How does a small protein hold a surface that asks for several kinds of chemistry at once? This site has greasy helix faces, glycines that leave the backbone exposed, an upright tyrosine, and charges of both signs. An oily binder would strand the charges, and a highly charged one would waste the grease.

The surface belongs to ArgJ, a bifunctional enzyme of arginine biosynthesis, here from the FCB group of bacteria. The binder is a 63-residue minibinder. All structures here are computed, and every change in binding reflects how favorably a structure prediction model rates that mutant's interface; nothing has been measured.

Target sequence: MEYACRQMAQAIARDAEGSSKLITIAVRGAATEAEARQVGIAVANSSLVKTAAFGNDPNWGRILCAMGYAGVDFDPERARVSLCGTDIYGNGAGLDFDGDKLSAAMQAEKMAIDIDLAMGAATAEIFTCDLTYEYVRLNAEYTT

Starting binder sequence: SSYNFEKYSPKLQEFFRRVLLEQARKVYEEGEFLSREDLEKVEGMPVERILDYFQRKFEEALA

This is the structural model for those sequences.
């Protein structure tokens, strides 16, 4: 169970912030499951990503910066990032998307970050919350 | 460190240098958590140190 994430959600409610936000980080296209997990954990650990999520800021740059901690040598021209079902990074650059519409979508109770490394078939899924330095890790171990 | 940035390909290192500097400038220009002094330090840093510095300054601003 995502105990630490739930505790953060309760703290947000006490502070008169809206509901807390569960962040799902799905990594696919990794060469190995270990690399998929390392990318997902690096993004989950990023305070820059968490506060962009809290502020409903569709900031692909902060996600890519966080990926720099993973130690996975991906090709930035092949990697893709989607946020709440909208592609925000691809072909080596930020993509053209409706920022106001995506920001509104990010206000939901859950938000999804999807990363394709385009290096293989391995995947991982990590959960975190938008208002703390701690994260709740739920690893779905998949081997393909 | 906990990551080995210098082992990334030159292509990925250059990409991260560009992205990190763009984000630092935006954070400074928007008045978030970097001062002008911080931006000047970041612009003079090796890439492998920029990301950690950026994260630490952000965390200090939350304290």
């Amino acid at each position: 169970m995502e105990y630490a994430c739930r505790q953060m959600a309760q703290a947000i409610a006490r502070d008169a912030e809206g509901s807390s936000k569960l962040i799902t980080i799905a990594v696919r296209g990794a060469a190995t499951e270990a690399e998929a997990r390392q990318v997902g954990i690096a993004v989950a650990n990023s305070s820059l990503v968490k506060t962009a999520a809290f502020g409903n800021d569709p900031n692909w740059g902060r996600i890519l910066c966080a990926m720099g901690y993973a130690g996975v040598d991906f090709d930035p021209e092949r990697a893709r990032v989607s946020l709440c079902g909208t592609d925000i990074y691809g072909n080596g650059a930020g993509l053209d998307f409706d920022g106001d519409k995506l920001s509104a979508a990010m206000q939901a109770e859950k938000m999804a970050i999807d990363i394709d490394l385009a290096m293989g078939a391995a995947t991982a899924e990590i959960f975190t919350c938008d208002l703390t330095y701690e994260y709740v890790r739920l690893n779905a171990e998949y081997t393909t | 460190s906990s990551y080995n940035f210098e082992k990334y390909s030159p292509k990925l290192q250059e990409f991260f240098r560009r992205v990190l500097l763009e984000q630092a400038r935006k954070v400074y220009e928007e008045g978030e958590f970097l001062s002008r002094e911080d931006l000047e330090k970041v612009e003079g840093m090796p890439v492998e140190r920029i990301l950690d510095y950026f994260q630490r300054k952000f965390e200090e601003a939350l304290a």

What does the starting design offer? Its second helix, with the loop before it, runs over the target's G68, the acidic loop around D73 and D75, and the helix carrying C65. Its fourth helix covers the target's S47, L48 and T51, and also meets Y69. That design is the first incumbent.

## K11→E, L51→F and D52→W

What happens when a charge is reversed and two bulky rings arrive together? In the incumbent, the binder's K11 forms salt bridges with the target's D75 and E77. L51 rests on C65, G68 and Y69, and the backbones of L51 and D52 both hydrogen-bond to Y69.

Does this mutant bind the target less well than the incumbent? Yes, much less well, by prediction, so the incumbent stays. E11 and W52 have no steady contact, and F51 keeps only Y69. K26 does gain a salt bridge with the target's D57. A likely factor is that a negative E11 cannot pair with the acidic D75 and E77, though three replacements share the result.

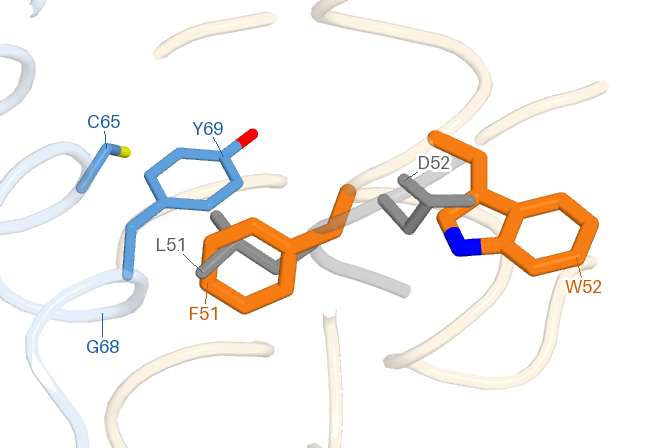
L51→F and D52→W near the target's C65, G68 and Y69, with the old side chains in gray, the new ones in orange and the target's residues in blue. The close-ups each come from a single predicted structure, whose polar contacts are dashed; some don't hold up in repeat predictions, and the text doesn't count them.

## Y3→T and D52→I

Can a small side chain stand in for a tyrosine? The binder's Y3 lies against the target's Y69, and D52 reaches the same Y69 through a backbone hydrogen bond.

Would this mutant be preferred over the incumbent for engaging the target? No, the incumbent is predicted to bind better, and it is kept. T3 touches nothing steadily, and I52 only grazes Y69. V19 reaches C65 and K26 pairs with D57, but these gains do not make up the difference. Threonine probably has too little surface to replace an aromatic ring beside Y69; the share owed to D52→I is unknown.

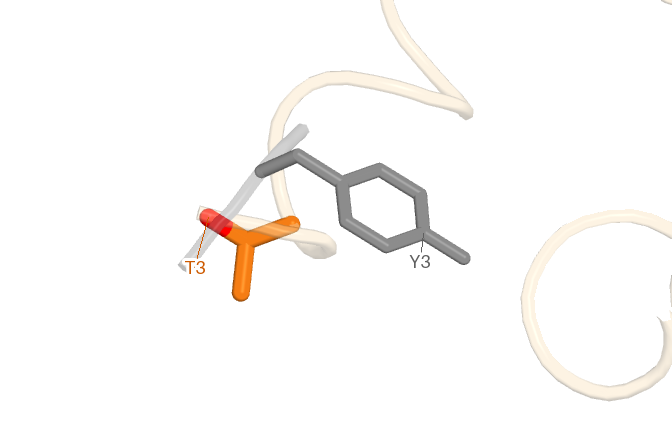
Y3→T, with the old binder laid onto the new pose; no target residue lies close enough to be drawn.

## Y8→D and E32→A

What if a ring gives way to a charge, and a charge to a methyl group? The binder's Y8 covers the target's G68, G71, V72 and D73, and its side chain hydrogen-bonds to the backbone of G68 and G71. E32 forms a salt bridge with the target's R62.

Keep or toss, binding-wise? Toss: predicted binding worsens greatly, and the incumbent holds its place. The model offers no trustworthy placement for this mutant, so its new contacts cannot be read. One plausible reason is that D8 brings a negative charge near the target's D73, while A32 has no charge to offer R62.

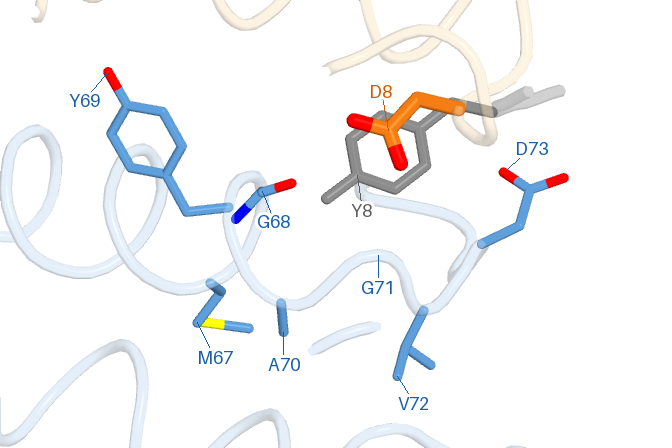
Y8→D beside the target's M67, G68, Y69, A70, G71, V72 and D73.

## L12→T, F15→W and L51→V

How much freedom does the greasy face of helix 2 have? The binder's L12 sits against the target's D73, F74 and P76. F15 fills in against L64, P76 and Y89, while L51 covers C65, G68 and Y69 and adds its backbone hydrogen bond to Y69.

Do these replacements favour or disfavour binding to the target? They strongly disfavour it in the prediction, so the incumbent remains. Again the modelled placement is too uncertain to interpret. Threonine is smaller and more polar than leucine, and tryptophan is larger than phenylalanine, so a poorer fit is a fair guess, but no single replacement can be blamed.

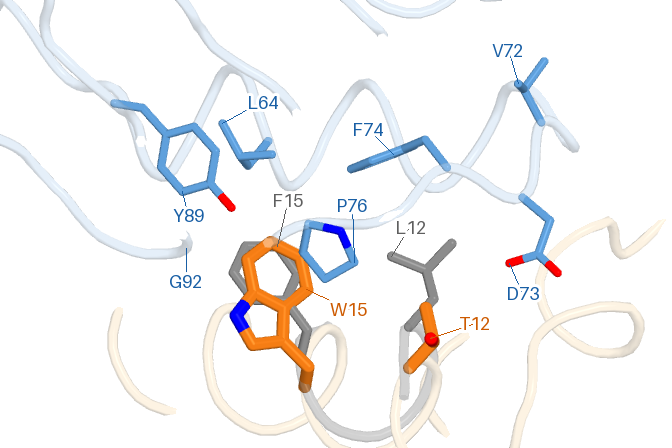
F15→W and L12→T, laid onto the earlier design's pose, near the target's L64, V72, D73, F74, P76, Y89 and G92.

## E22→R and Q23→E

Can the far stretch of helix 2 do more? In the incumbent the binder's E22 has no steady contact, and Q23 rests only on the target's G61. Nearby are the target's N59, W60 and R62.

Tighter or looser binding after these replacements? Tighter, by prediction, and this mutant becomes the incumbent. R22 now lies against W60, while E23 forms a salt bridge with R62 and a hydrogen bond with N59. L51 loses its backbone hydrogen bond to Y69. The gain plausibly comes from opposite charges meeting at E23 and R62, with R22 perhaps helping; the two are not separated.

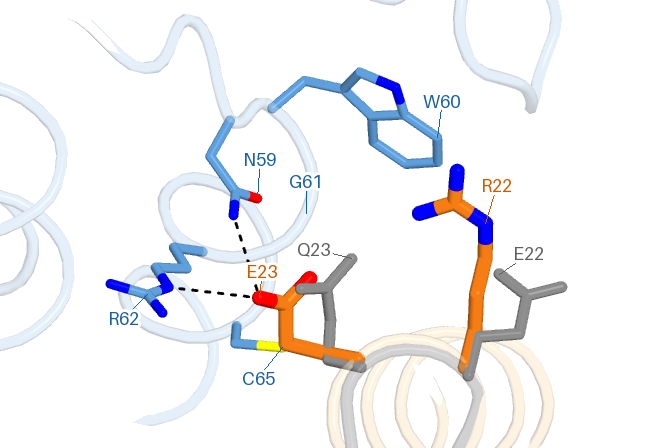
Q23→E and E22→R around the target's N59, W60, G61, R62 and C65.

## K11→H, L20→W and F58→Y

Do milder-looking swaps pass? The binder's K11 pairs with the target's D75 and E77 and also touches P76. L20 sits on C65, and F58 lies over S47, L48 and T51.

Would this mutant hurt the binder's grip on the target? Yes, it is expected to weaken binding severely, and the incumbent stands. No reliable placement emerges, so the contacts explain little. Tryptophan is much bulkier than leucine and may crowd the spot beside C65, but the other two replacements may matter as well.

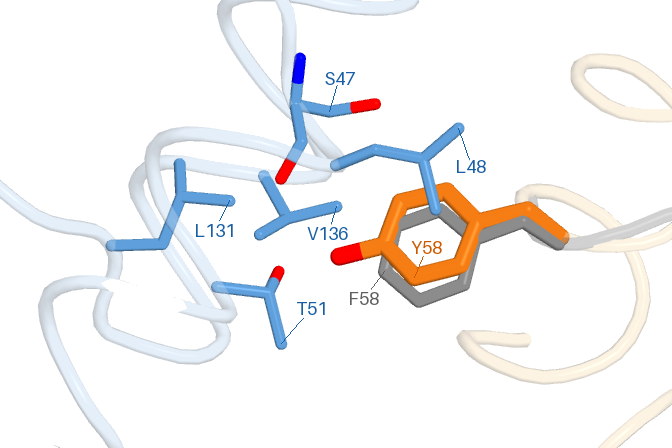
F58→Y, laid onto the earlier design's pose, near the target's S47, L48, T51, L131 and V136.

## V19→A, L20→P and V42→A

What does a proline do inside a helix that carries much of the interface? The binder's V19 touches the target's G61 and C65, and L20 also meets C65. V42, in helix 3, has no steady contact.

Does this mutant bind the target less well than the incumbent? Yes, far less well according to the model, and nothing is carried forward. Its placement is too unsure to describe. Proline cannot supply the backbone hydrogen bond that a helix normally uses, so a disturbed helix 2 is a reasonable suspicion, with V19→A possibly adding to the loss.

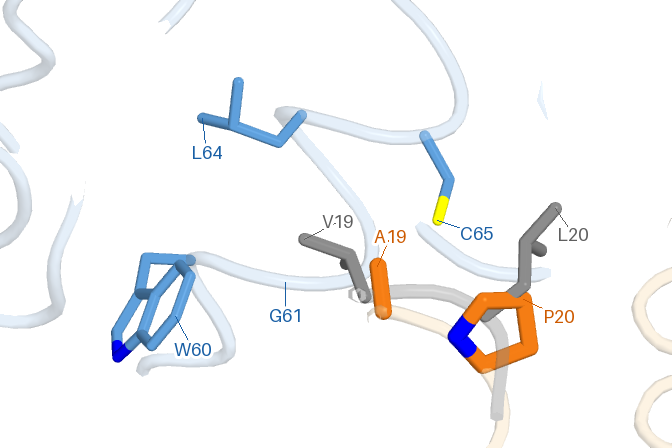
V19→A and L20→P near the target's W60, G61, L64 and C65.

## N4→V and F58→L

Must the residue over S47, L48 and T51 be aromatic? The binder's F58 covers all three of these target residues, while N4, in helix 1, has no steady contact.

Would this mutant be preferred over the incumbent for engaging the target? Yes, it is predicted to bind better, and it takes over as incumbent. L58 keeps all three contacts, and L62 now reaches T51 too. V4 comes lightly against G68, Y69, A70 and G71. Leucine seems greasy enough for this patch without a ring, and valine suits the neighborhood of Y69 better than a polar asparagine may; the credit remains shared.

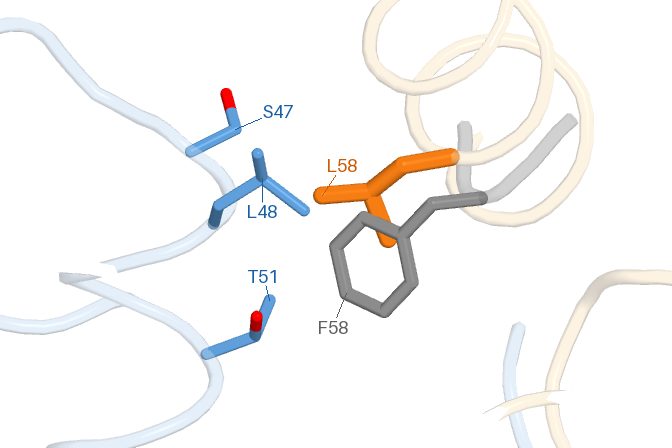
F58→L over the target's S47, L48 and T51.

## F5→V and A63→P

Is the ring at position 5 essential? The binder's F5 lies on the target's G68. A63, at the chain's end, touches nothing steadily.

Keep or toss, binding-wise? Either: predicted binding is about the same, and the incumbent stays in place. V5 loses G68 and P63 gains nothing. Elsewhere, Y3 moves onto G68, F16 meets C65, and E59 hydrogen-bonds to S47. These new contacts may offset the lost ring.

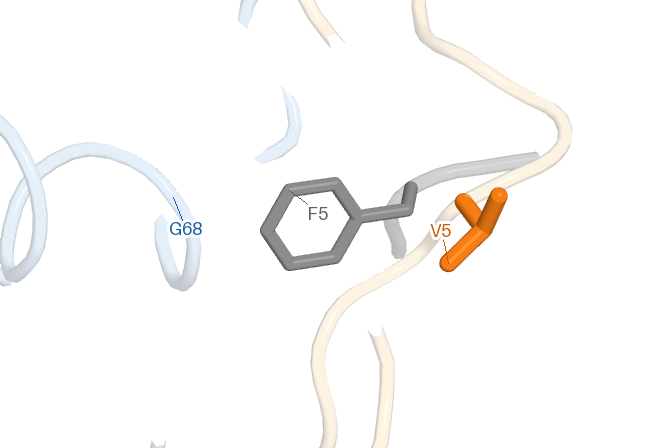
F5→V beside the target's G68.

## L12→N, K26→E and A63→Q

What if polar and negative groups replace grease and a positive charge? The binder's L12 touches the target's D73, F74 and P76, K26 forms a salt bridge with D57, and A63 is idle.

Do these replacements favour or disfavour binding? They disfavour it, by prediction, and the incumbent is retained. N12 keeps only P76, E26 has no steady contact, and Q63 stays idle. V4 and F5 gain Y69, and K7 gains a hydrogen bond to the backbone of G71, but Y8 loses G71 and S9 its backbone hydrogen bond to D73. A negative E26 cannot pair with the negative D57, which probably contributes, as may the polar N12.

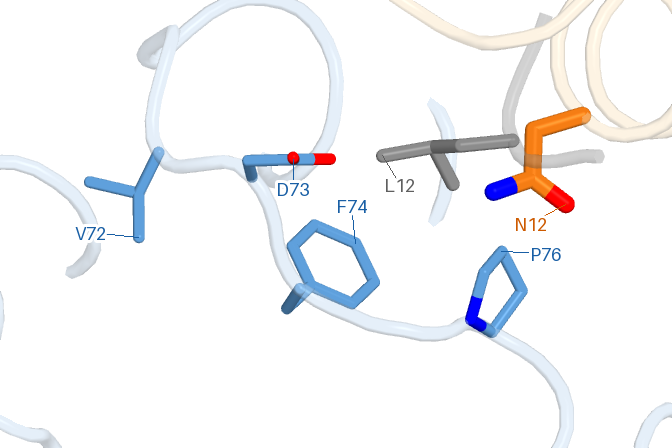
L12→N near the target's V72, D73, F74 and P76.

## S2→G, L20→P and F54→L

Does proline fare differently in other company? The binder's L20 rests on the target's C65, F54 on L48, and S2 on nothing steady.

Tighter or looser binding after these replacements? Looser, the model predicts, so the incumbent continues. Oddly, P20 still meets C65 and L54 still meets L48. The losses lie elsewhere: F5 and Y8 leave G68, and Y8 leaves V72, though Y3 gains Y69. Proline's poor fit within a helix may have shifted the binder, but the contacts alone do not prove it.

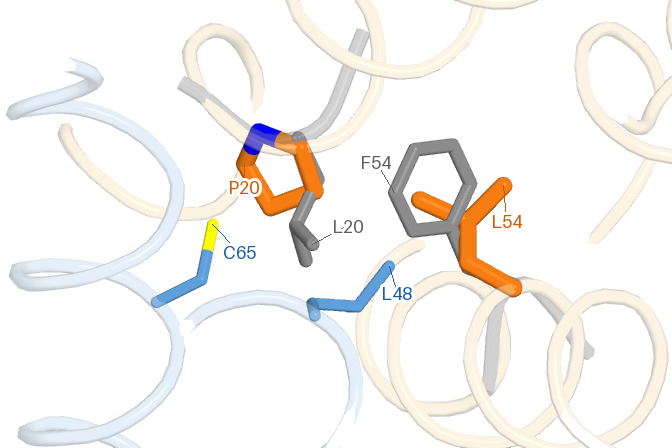
L20→P and F54→L near the target's C65 and L48.

## K7→R and F16→S

What does helix 2 lose if a ring becomes a hydroxyl group? The binder's F16 fills space against the target's G68 and F74. K7 lightly meets D73.

Would this mutant hurt the binder's grip on the target? Yes, it is predicted to weaken binding, and the incumbent stays. R7 keeps the same light contact, while S16 only brushes G68. F5 and L20 turn to Y69, and V47's backbone hydrogen-bonds there, but F5 leaves G68, D52 loses its hydrogen bond to Y69, and L62 loses T51. The likeliest reason is that small, polar serine cannot fill phenylalanine's greasy space.

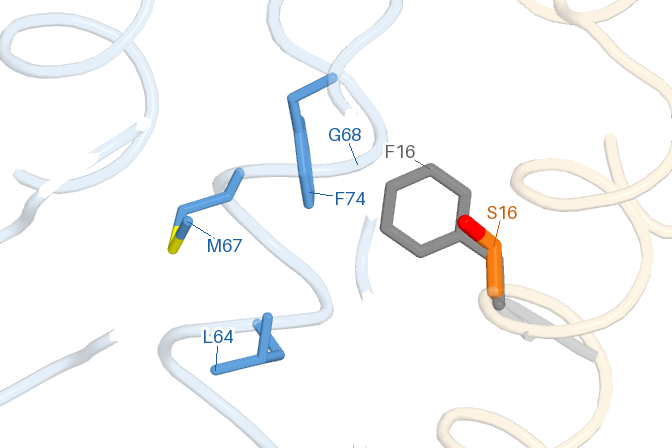
F16→S near the target's L64, M67, G68 and F74.

## K11→R, F54→L and Q55→D

Is lysine the only answer to the acidic loop? The binder's K11 pairs with the target's D75 and E77 and touches P76. F54 sits on L48, and Q55 has only slight contact with S46, S47, L48 and Y69.

Does this mutant bind the target less well than the incumbent? No, it is predicted to bind better, and it becomes the incumbent. R11 keeps the salt bridge with D75 but not the one with E77. L54 meets L48 only lightly, while D55 lies against Y69 and hydrogen-bonds to it. That new hydrogen bond may account for some of the gain, but the replacements are not tested apart.

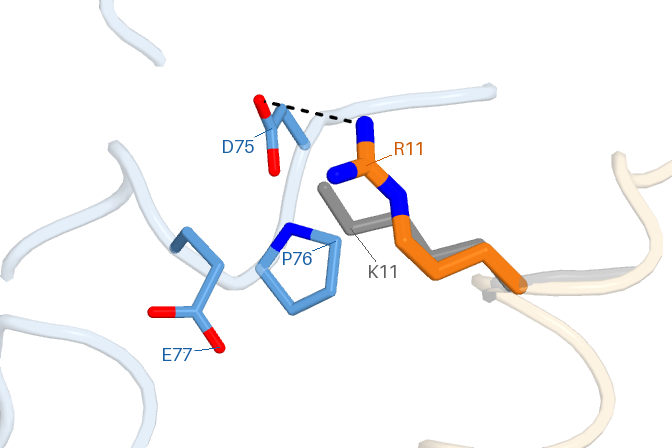
K11→R near the target's D75, P76 and E77.

## L20→A, E30→R and L51→A

Can two leucines shrink if a new charge arrives? The binder's L20 sits on the target's C65, and L51 spans C65, G68 and Y69. E30 has no steady contact.

Would this mutant be preferred over the incumbent for engaging the target? No; neither is predicted to bind better, and the incumbent is kept. A20 scarcely meets C65, A51 keeps only Y69, and R30 gains a salt bridge with D57. Y8 and D52 gain hydrogen bonds, while S9, L12 and D55 each lose a contact. The new pairing of opposite charges may balance the lost greasy surface.

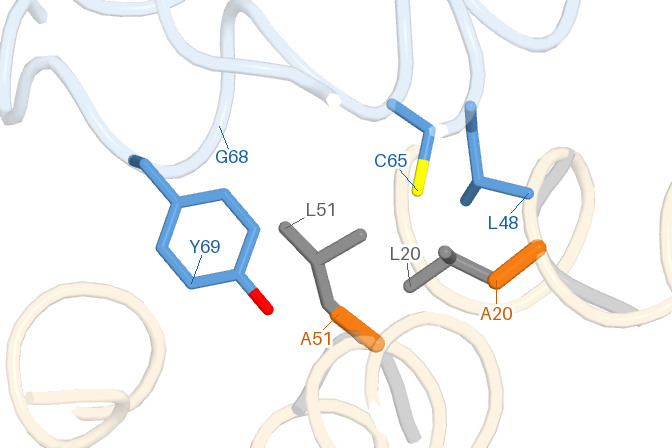
L51→A and L20→A near the target's L48, C65, G68 and Y69.

## E14→A, L20→M and L51→A

What if position 20 stays long while position 51 shrinks? The binder's L20 meets the target's C65, L51 covers C65, G68 and Y69, and E14 has no steady contact.

Keep or toss, binding-wise? Keep: binding improves in the prediction, and this mutant is the new incumbent. M20 still covers C65, A51 just grazes Y69, and A14 remains idle. V4 and F5 now rest on Y69, and Y8's side chain hydrogen-bonds to the backbone of V72, although S9 loses its hydrogen bonds to D73. Methionine is long and greasy enough to hold C65, which may help explain why the smaller A51 is tolerated.

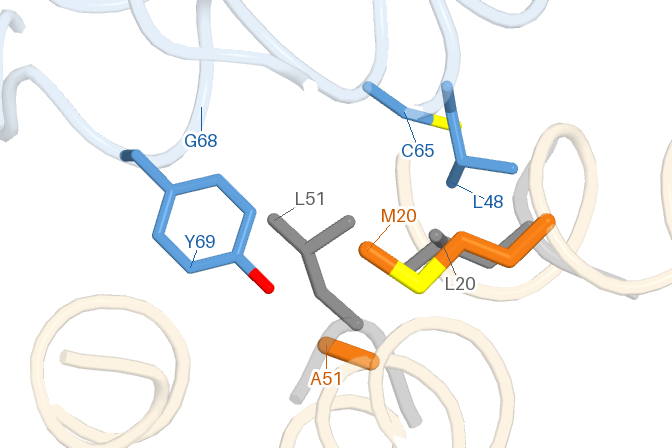
L51→A and L20→M near the target's L48, C65, G68 and Y69.

## S1→A, R11→Y and L62→A

Can an aromatic ring replace the charge at position 11 while helix 4 loses a leucine? The binder's R11 forms a salt bridge with the target's D75, L62 covers T51 and Y133, and S1 lightly touches Y69.

Do these replacements favour or disfavour binding to the target? They strongly disfavour it, by prediction, and the incumbent keeps its place. Y11 moves onto P76, A62 has no steady contact, and A1 touches Y69 as lightly as before. A51's backbone gains a hydrogen bond to Y69. Tyrosine carries no positive charge for D75, and alanine is too small to replace leucine's cover, so both losses plausibly count.

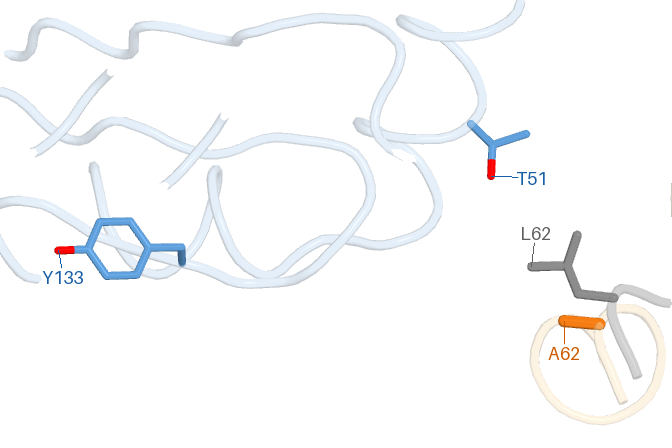
L62→A near the target's T51 and Y133.

## What this target wants

The best design is the mutant that brought in A14, M20 and A51, and it is predicted to bind far better than the starting one.

Final binder sequence: SSYVFEKYSPRLQAFFRRVMLREARKVYEEGEFLSREDLEKVEGMPVERIADYLDRKLEEALA

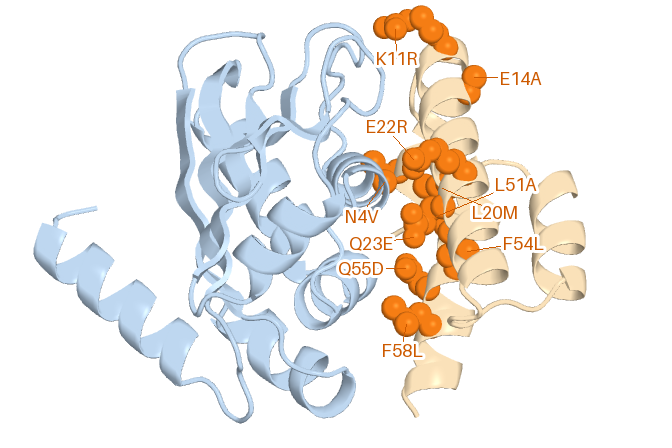
The whole final complex, with the target in pale blue, the binder in pale orange and the side chains that differ from the start as orange spheres.

What do the predictions favor? Along the binder's helix 2, they favor a positive side chain at position 11 to meet the target's D75: lysine and arginine both serve, while glutamate, histidine and tyrosine appear only in losing mutants. They favor greasy side chains at 12, 15, 16 and 19, with phenylalanine at 15 and 16. Position 20 suits leucine or methionine over the target's C65; alanine appears in an even result, and tryptophan and proline only in losses. Farther along, R22 beside W60 and E23 paired with R62 arrive together in a gain, and E32 also pairs with R62.

In the loop, Y8 should stay, since its side chain reaches the exposed backbone around G68 and G71. On helix 4, leucine suits 58 and 62 over the target's S47, L48, T51 and Y133, and D55 offers Y69 a hydrogen bond. Position 51 can be as small as alanine.

What should be avoided? Negative charge facing D75 or D57, polar or undersized replacements on the greasy face of helix 2, and proline within that helix. Most of these lessons come from replacements made together, so they are leanings to test one at a time, not settled rules.